User: What is the target, and where does the binder sit?

Advisor: It is a DUF6292 domain-containing protein from Streptomycetaceae. The site is an exposed strand edge, flanked by a helix and loops bearing acidic side chains.

User: The target sequence is: MTIRTDHQPYVHAAVAAVEDIGLTVLAYAITGRPPAVRTAAVTLAPPESGPYADEEADFELVWDESFGWVLRLPAEAGTSDWFMGEDLVPSPERVARWADMVLSSPGLTPSREDGPQRLPEGDDDAFETRLSAFAASA

The starting 72-residue minibinder is: RRRRDRGRVAFEDEEGNPAFVVFRSFLRLLRRVLEARRRGEPVSPRDLRLARAVARRLKEYAPEGSRVVEVR

How do they meet?

Advisor: The binder's second strand pairs with target Leu26, Tyr28 and Ile30, while its second helix brings arginines to target Glu48, Asp58 and Glu60. All structures here, and every verdict on whether a change helps binding, are computed rather than measured.

User: Take binder phenylalanine 20 to valine and arginine 56 to serine. Phe20 lies against target Ala27 through Ala29, and Arg56 pairs with target Asp58.

Advisor: The variant ranks about the same, so the start is kept. The binder shifts, Val20 makes a backbone hydrogen bond with target Ile30, and Ser56 has no lasting partner. New strand pairing may offset the lost contacts.

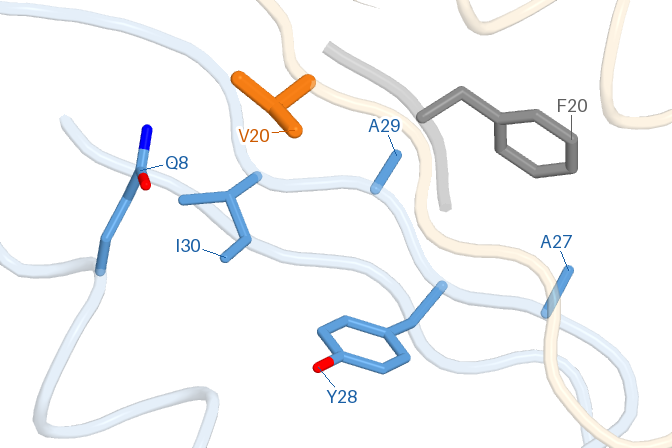
Binder phenylalanine 20 to valine near target Ala27 through Ile30, with the old side chain gray, the new orange and the target blue. Throughout, dashed lines are the polar contacts of just the one model drawn; the text counts only contacts that most of the models share.

User: What about proline 18 to serine and arginine 46 to lysine? Pro18's backbone bonds to target Arg33, and Arg46 to target Pro46 and Glu48.

Advisor: This ranks worse. In a shifted pose, Ser18 bonds to target Ile30, and Lys46 reaches target Pro46 and Ala53. Losing the Glu48 salt bridge may contribute.

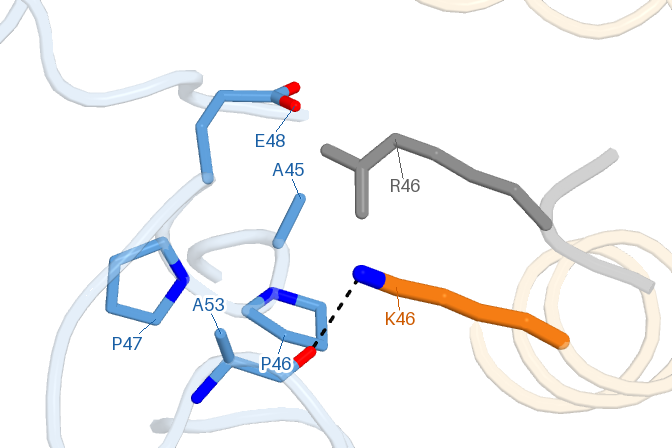
Binder arginine 46 to lysine near target Pro46, Glu48 and Ala53.

User: And arginine 3 to glycine with phenylalanine 20 to tyrosine? Arg3 only grazes target Glu19, while Phe20 covers the target strand.

Advisor: The calculation disfavors it. Gly3 holds nothing, and Tyr20 settles against target Gln8, His12 and Ile30. The binder moves, breaking its Arg6 salt bridge to target Glu19, a possible cost.

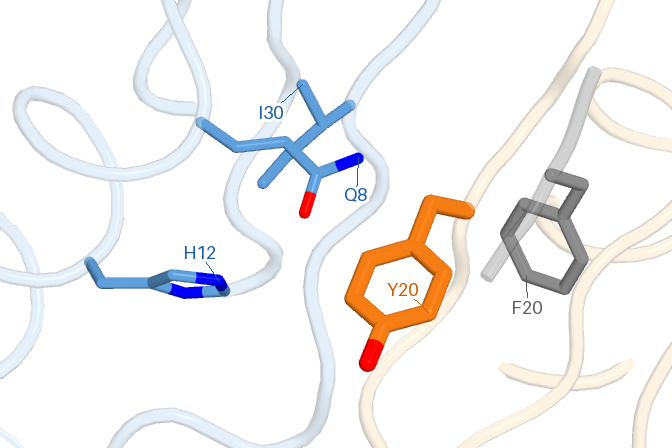
Binder phenylalanine 20 to tyrosine near target Gln8, His12 and Ile30, with the old binder laid onto the new pose.

User: Consider proline 18 to aspartate, alanine 19 to tryptophan and arginine 57 to tyrosine. The first two bond through their backbones to target Arg33 and Ile30; Arg57 bridges target Asp58 and Glu60.

Advisor: It ranks far worse, with no reliable placement of the binder. Removing both salt bridges or crowding the paired strand could be responsible.

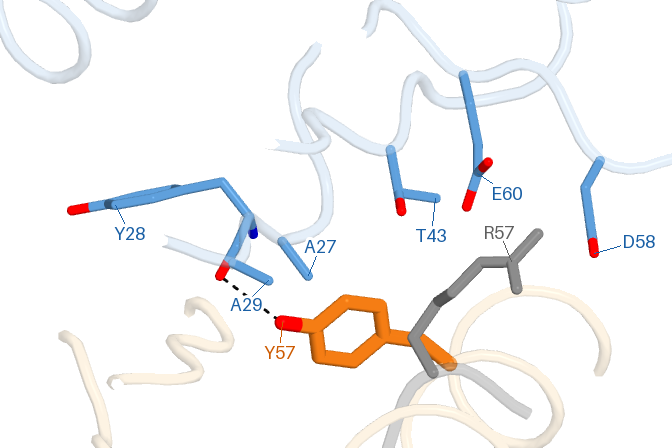
Binder arginine 57 to tyrosine near target Thr43, Asp58 and Glu60.

User: How about arginine 6 to tryptophan, arginine 46 to methionine and alanine 53 to tyrosine? The arginines pair with target Glu19 and Glu48, and binder Ala53 brushes target Leu26.

Advisor: These are predicted to destabilize the complex greatly. The pose is uncertain, so lost charge pairing and added bulk are only candidate explanations.

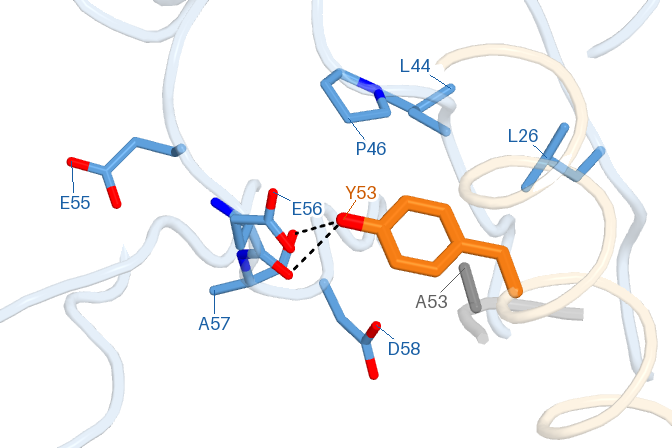
Binder alanine 53 to tyrosine near target Leu26, Pro46 and Asp58.

User: What of arginine 3 to histidine and alanine 53 to lysine? The old residues just skim target Glu19 and Leu26, respectively.

Advisor: The calculation strongly disfavors them. His3 finds no partner, while Lys53 meets target Leu26 and Pro46 and forms a salt bridge with Asp58. Binder Arg8, Arg46 and Arg49 lose contacts, so the lysine may gain its place at its neighbors' expense.

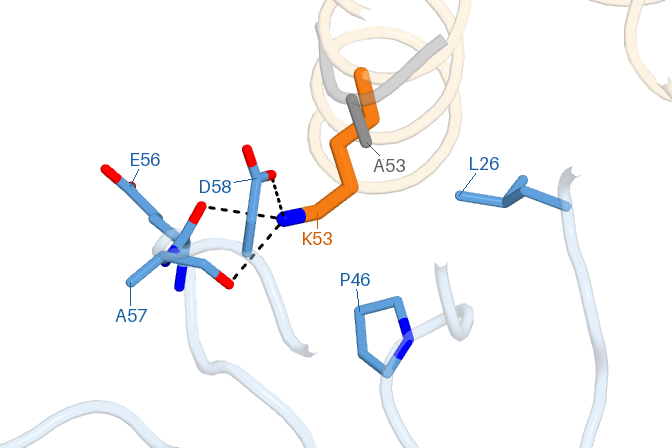
Binder alanine 53 to lysine near target Leu26, Pro46 and Asp58.

User: And arginine 6 to phenylalanine with proline 18 to aspartate? Their present partners are target Glu19 and Arg33.

Advisor: The variant ranks worse. Asp18 forms a salt bridge with target Arg33, but Phe6 sits idle, the strand pairing shifts and binder Arg8 releases target His12. Those losses probably outweigh the new charge pair.

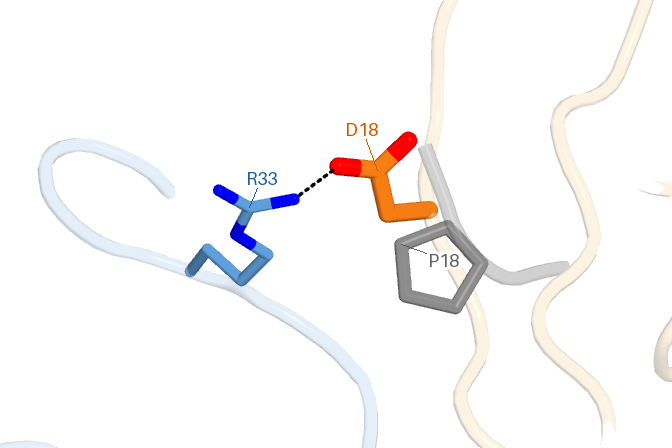
Binder proline 18 to aspartate near target Arg33, with the old binder laid onto the new pose.

User: Take proline 18 to valine, phenylalanine 23 to proline and serine 44 to proline. Pro18 bonds to target Arg33, Phe23 touches target Val25 and pairs with Leu26, and Ser44 lies in a loop without a partner.

Advisor: This ranks better and becomes the best design so far, carrying all three changes forward. Val18 rests on target Thr31, Pro23 lightly touches the target strand, and Pro44 stays free. Binder Arg8 gains a salt bridge to target Glu19 as Arg6 loses its own, and binder Gly16 and Asn17 bond to target Arg33 and Gly32. Better loop seating or proline stiffening may help, but no change is isolated.

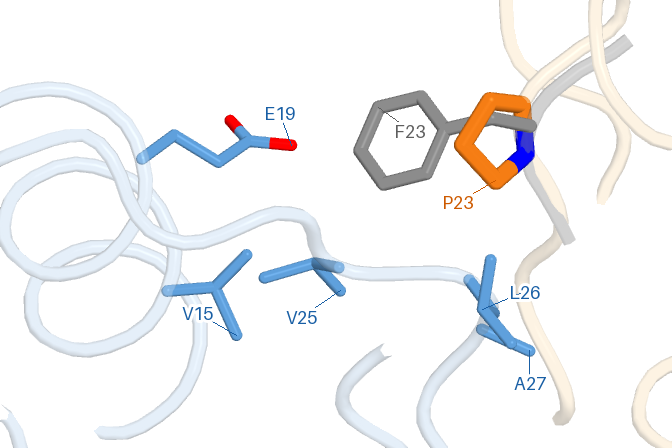
Binder phenylalanine 23 to proline near target Val25, Leu26 and Ala27.

User: From there, what about arginine 8 to isoleucine and phenylalanine 20 to leucine? Arg8, on the first strand, pairs with target Glu19; Phe20 still covers target Ala27 through Ala29.

Advisor: It ranks far worse, and no dependable pose emerges. Isoleucine cannot keep the salt bridge, a plausible cause, though the leucine may also matter.

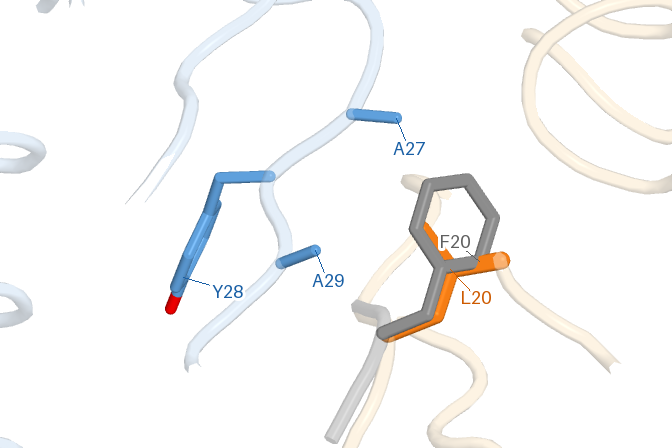
Binder phenylalanine 20 to leucine near target Ala27, Tyr28 and Ala29.

User: Consider glycine 16 to glutamine, asparagine 17 to leucine and tyrosine 61 to tryptophan. The loop pair bonds to target Gly32 and Arg33, and helical Tyr61 rests on target Ala29.

Advisor: A large destabilization is predicted, with the binder's position unresolved. The loop may need its flexibility and polarity, or tryptophan may be too large.

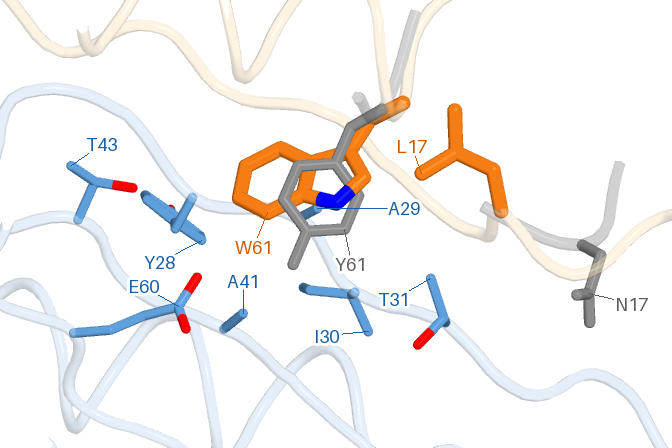
Binder asparagine 17 to leucine and tyrosine 61 to tryptophan near target Ala29, Thr31 and Glu60.

User: And phenylalanine 20 to leucine with tyrosine 61 to leucine? Both rings touch target Ala29.

Advisor: The pair is heavily disfavored by the calculation. Both leucines still reach Ala29, but Leu20 misses target Ala27 and Tyr28, and binder Gly16 and Asn17 lose hydrogen bonds. Removing both rings may leave this patch too thinly covered.

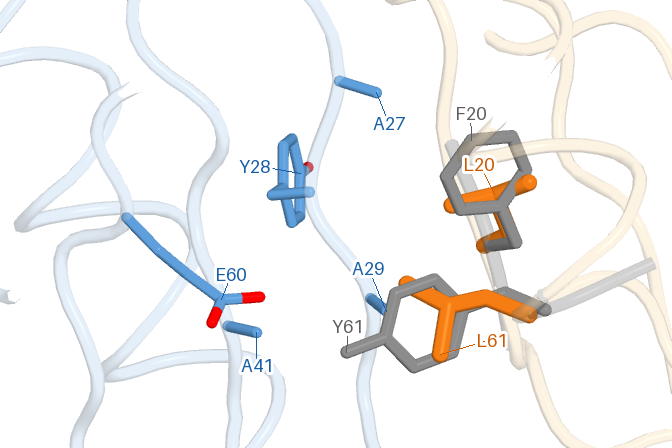
Binder phenylalanine 20 to leucine and tyrosine 61 to leucine near target Ala27 through Ala29.

User: What about arginine 46 to phenylalanine and arginine 49 to tyrosine? Arg46 bonds to target Pro46 and Glu48, and Arg49 leans on target Glu56.

Advisor: That ranks worse. Both rings lie against target Pro46, and Tyr49 bonds to the backbone of target Ala57. This packing seems a poor exchange for positive charge beside an acidic loop.

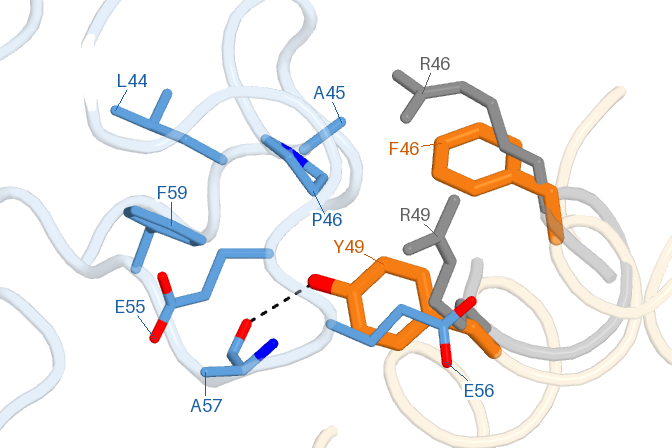
Binder arginine 46 to phenylalanine and arginine 49 to tyrosine near target Pro46, Glu56 and Ala57.

User: How about alanine 19 to leucine and phenylalanine 20 to leucine? Ala19 pairs with target Ile30, and Phe20 spans target Ala27 through Ala29.

Advisor: The calculation favors this variant, so both changes join the best design so far. Leu19 keeps the backbone bond, and Leu20 touches only Ala29. Binder Arg8, Asn17 and Val18 now nestle against target His12, Arg33 and Gln8, respectively, although loop hydrogen bonds are lost. Leu20 also appears in two much poorer variants, so its effect may depend on its neighbors.

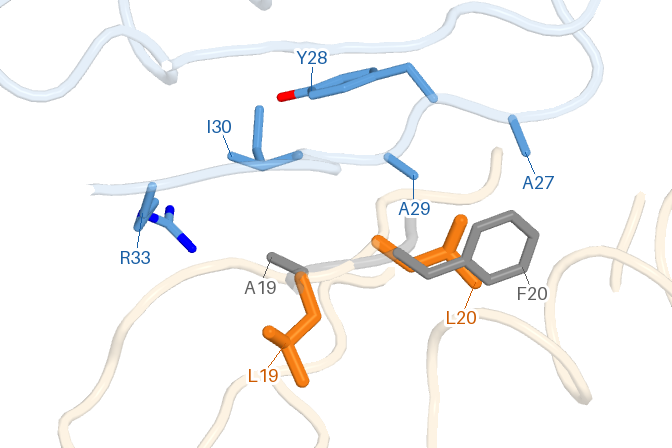
Binder alanine 19 to leucine and phenylalanine 20 to leucine near target Ala29, Ile30 and Arg33.

User: Take glycine 7 to alanine and tyrosine 61 to phenylalanine. Gly7 has no regular partner, and Tyr61 lies on target Ala29 and Thr31.

Advisor: The ranking is essentially unchanged, and neither is kept. Ala7 stays free and Phe61 makes the same contacts, suggesting that the hydroxyl is dispensable.

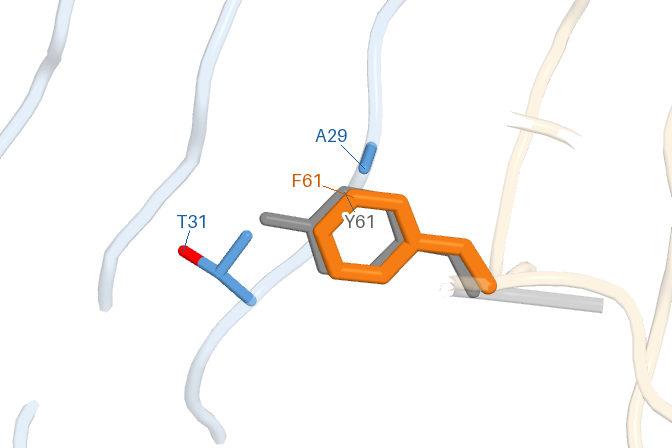
Binder tyrosine 61 to phenylalanine near target Ala29 and Thr31.

User: And leucine 19 to phenylalanine with phenylalanine 26 to tyrosine? Leu19 pairs with target Ile30; Phe26, on the binder's first helix, covers target Thr24 and Leu26.

Advisor: They are predicted to destabilize the complex. Both keep those contacts, so the cause is unclear. The binder regains loop hydrogen bonds but loses packing against target Gln8, His12 and Arg33, which may matter more.

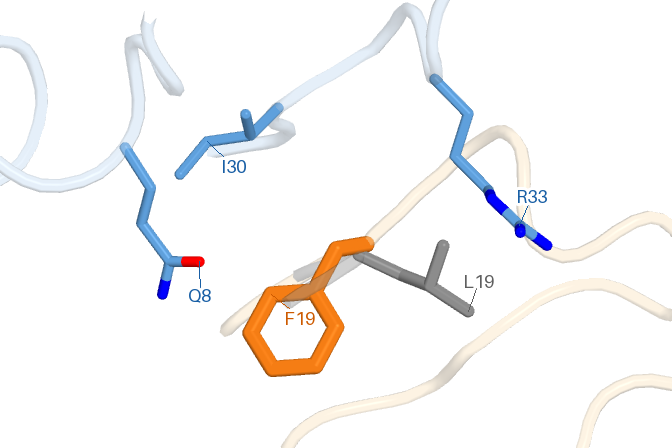
Binder leucine 19 to phenylalanine near target Gln8, Ile30 and Arg33.

User: What of arginine 8 to isoleucine and arginine 72 to glutamine? Arg8 holds target His12 and Glu19, and Arg72's backbone also bonds to His12.

Advisor: This ranks far worse, without a trustworthy pose. Losing Arg8 is the likelier cause, since its salt bridge depends on the side chain.

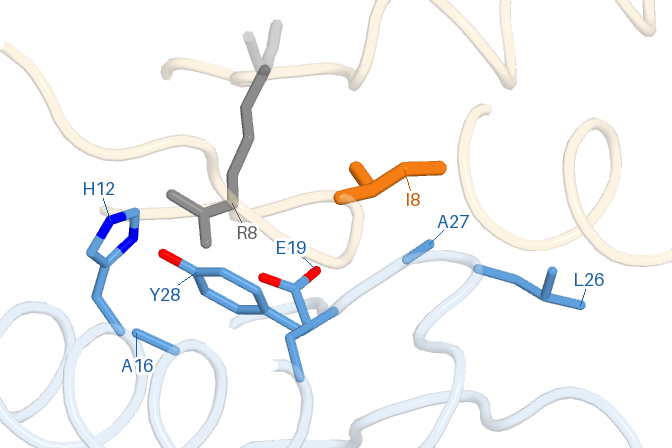
Binder arginine 8 to isoleucine near target His12 and Glu19, with the variant laid onto the earlier design's pose.

User: Consider arginine 6 to threonine, arginine 8 to leucine and leucine 19 to isoleucine. On the target, Arg6 now engages Asp20, Arg8 holds His12 and Glu19, and Leu19 pairs with Ile30.

Advisor: The calculation disfavors it. Ile19 keeps the backbone bond, but Thr6 disengages and Leu8 scarcely reaches His12. The missing salt bridges to the target helix probably contribute.

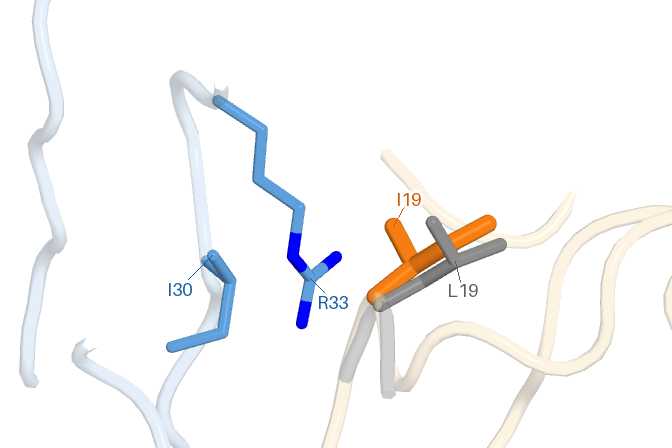
Binder leucine 19 to isoleucine near target Ile30 and Arg33.

User: How about arginine 4 to tyrosine, leucine 50 to methionine and arginine 72 to tyrosine? Arg4 is unengaged, Leu50 touches target Leu26, and Arg72's backbone bonds to target His12.

Advisor: It ranks about level and is not kept. Tyr4 stays free, Met50 also reaches target Ala45, and Tyr72 retains the backbone bond. These positions appear tolerant.

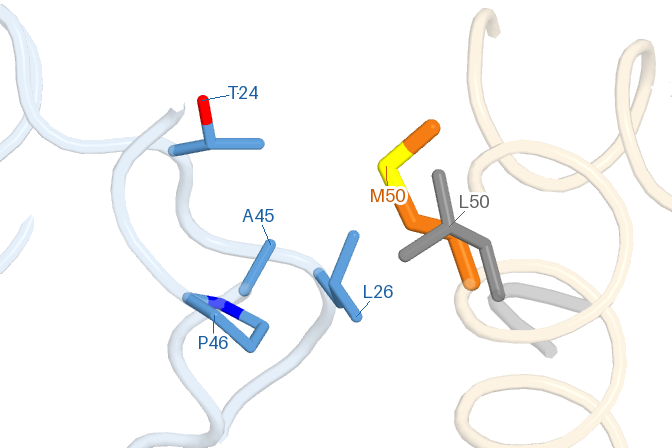
Binder leucine 50 to methionine near target Leu26 and Ala45.

User: Which design is best overall?

Advisor: The one combining proline 18 to valine, alanine 19 to leucine, phenylalanine 20 to leucine, phenylalanine 23 to proline and serine 44 to proline. It ranks far better than the start, with a confidently predicted interface.

Its sequence is: RRRRDRGRVAFEDEEGNVLLVVPRSFLRLLRRVLEARRRGEPVPPRDLRLARAVARRLKEYAPEGSRVVEVR

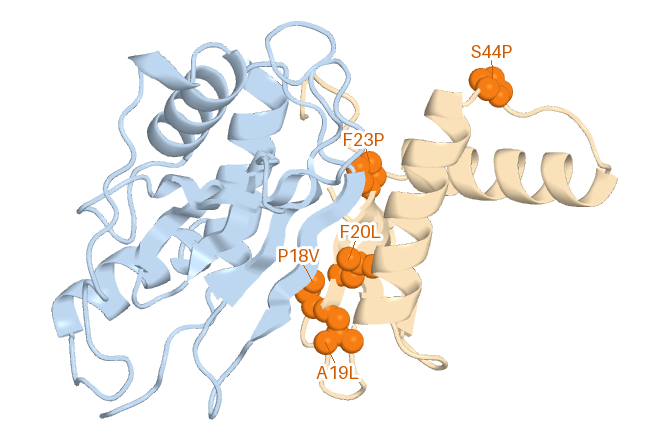
The final complex, with the target pale blue, the binder pale orange and side chains that differ from the start as orange spheres.

User: What does this target want from a binder?

Advisor: The predictions favor a strand whose backbone at positions 19 and 21 pairs with target Ile30 and Tyr28, with aliphatic side chains at 18 through 20. Around it, they favor hydrophobic cover: binder Phe26 and a leucine or methionine at 50 over target Leu26, and a tyrosine or phenylalanine at 61 over target Ala29 and Thr31.

They also favor positive charge on both flanks. Binder Arg8 meets target His12 and Glu19, with Arg6 beside it, while binder Arg46, Arg49 and Arg57 face the acidic region from target Glu48 to Glu60.

Because the changes come in groups, the cautions are inferences. The predictions argue against replacing those arginines, putting aromatic rings at binder position 19, enlarging binder Ala53, or removing the rings at 20 and 61 together.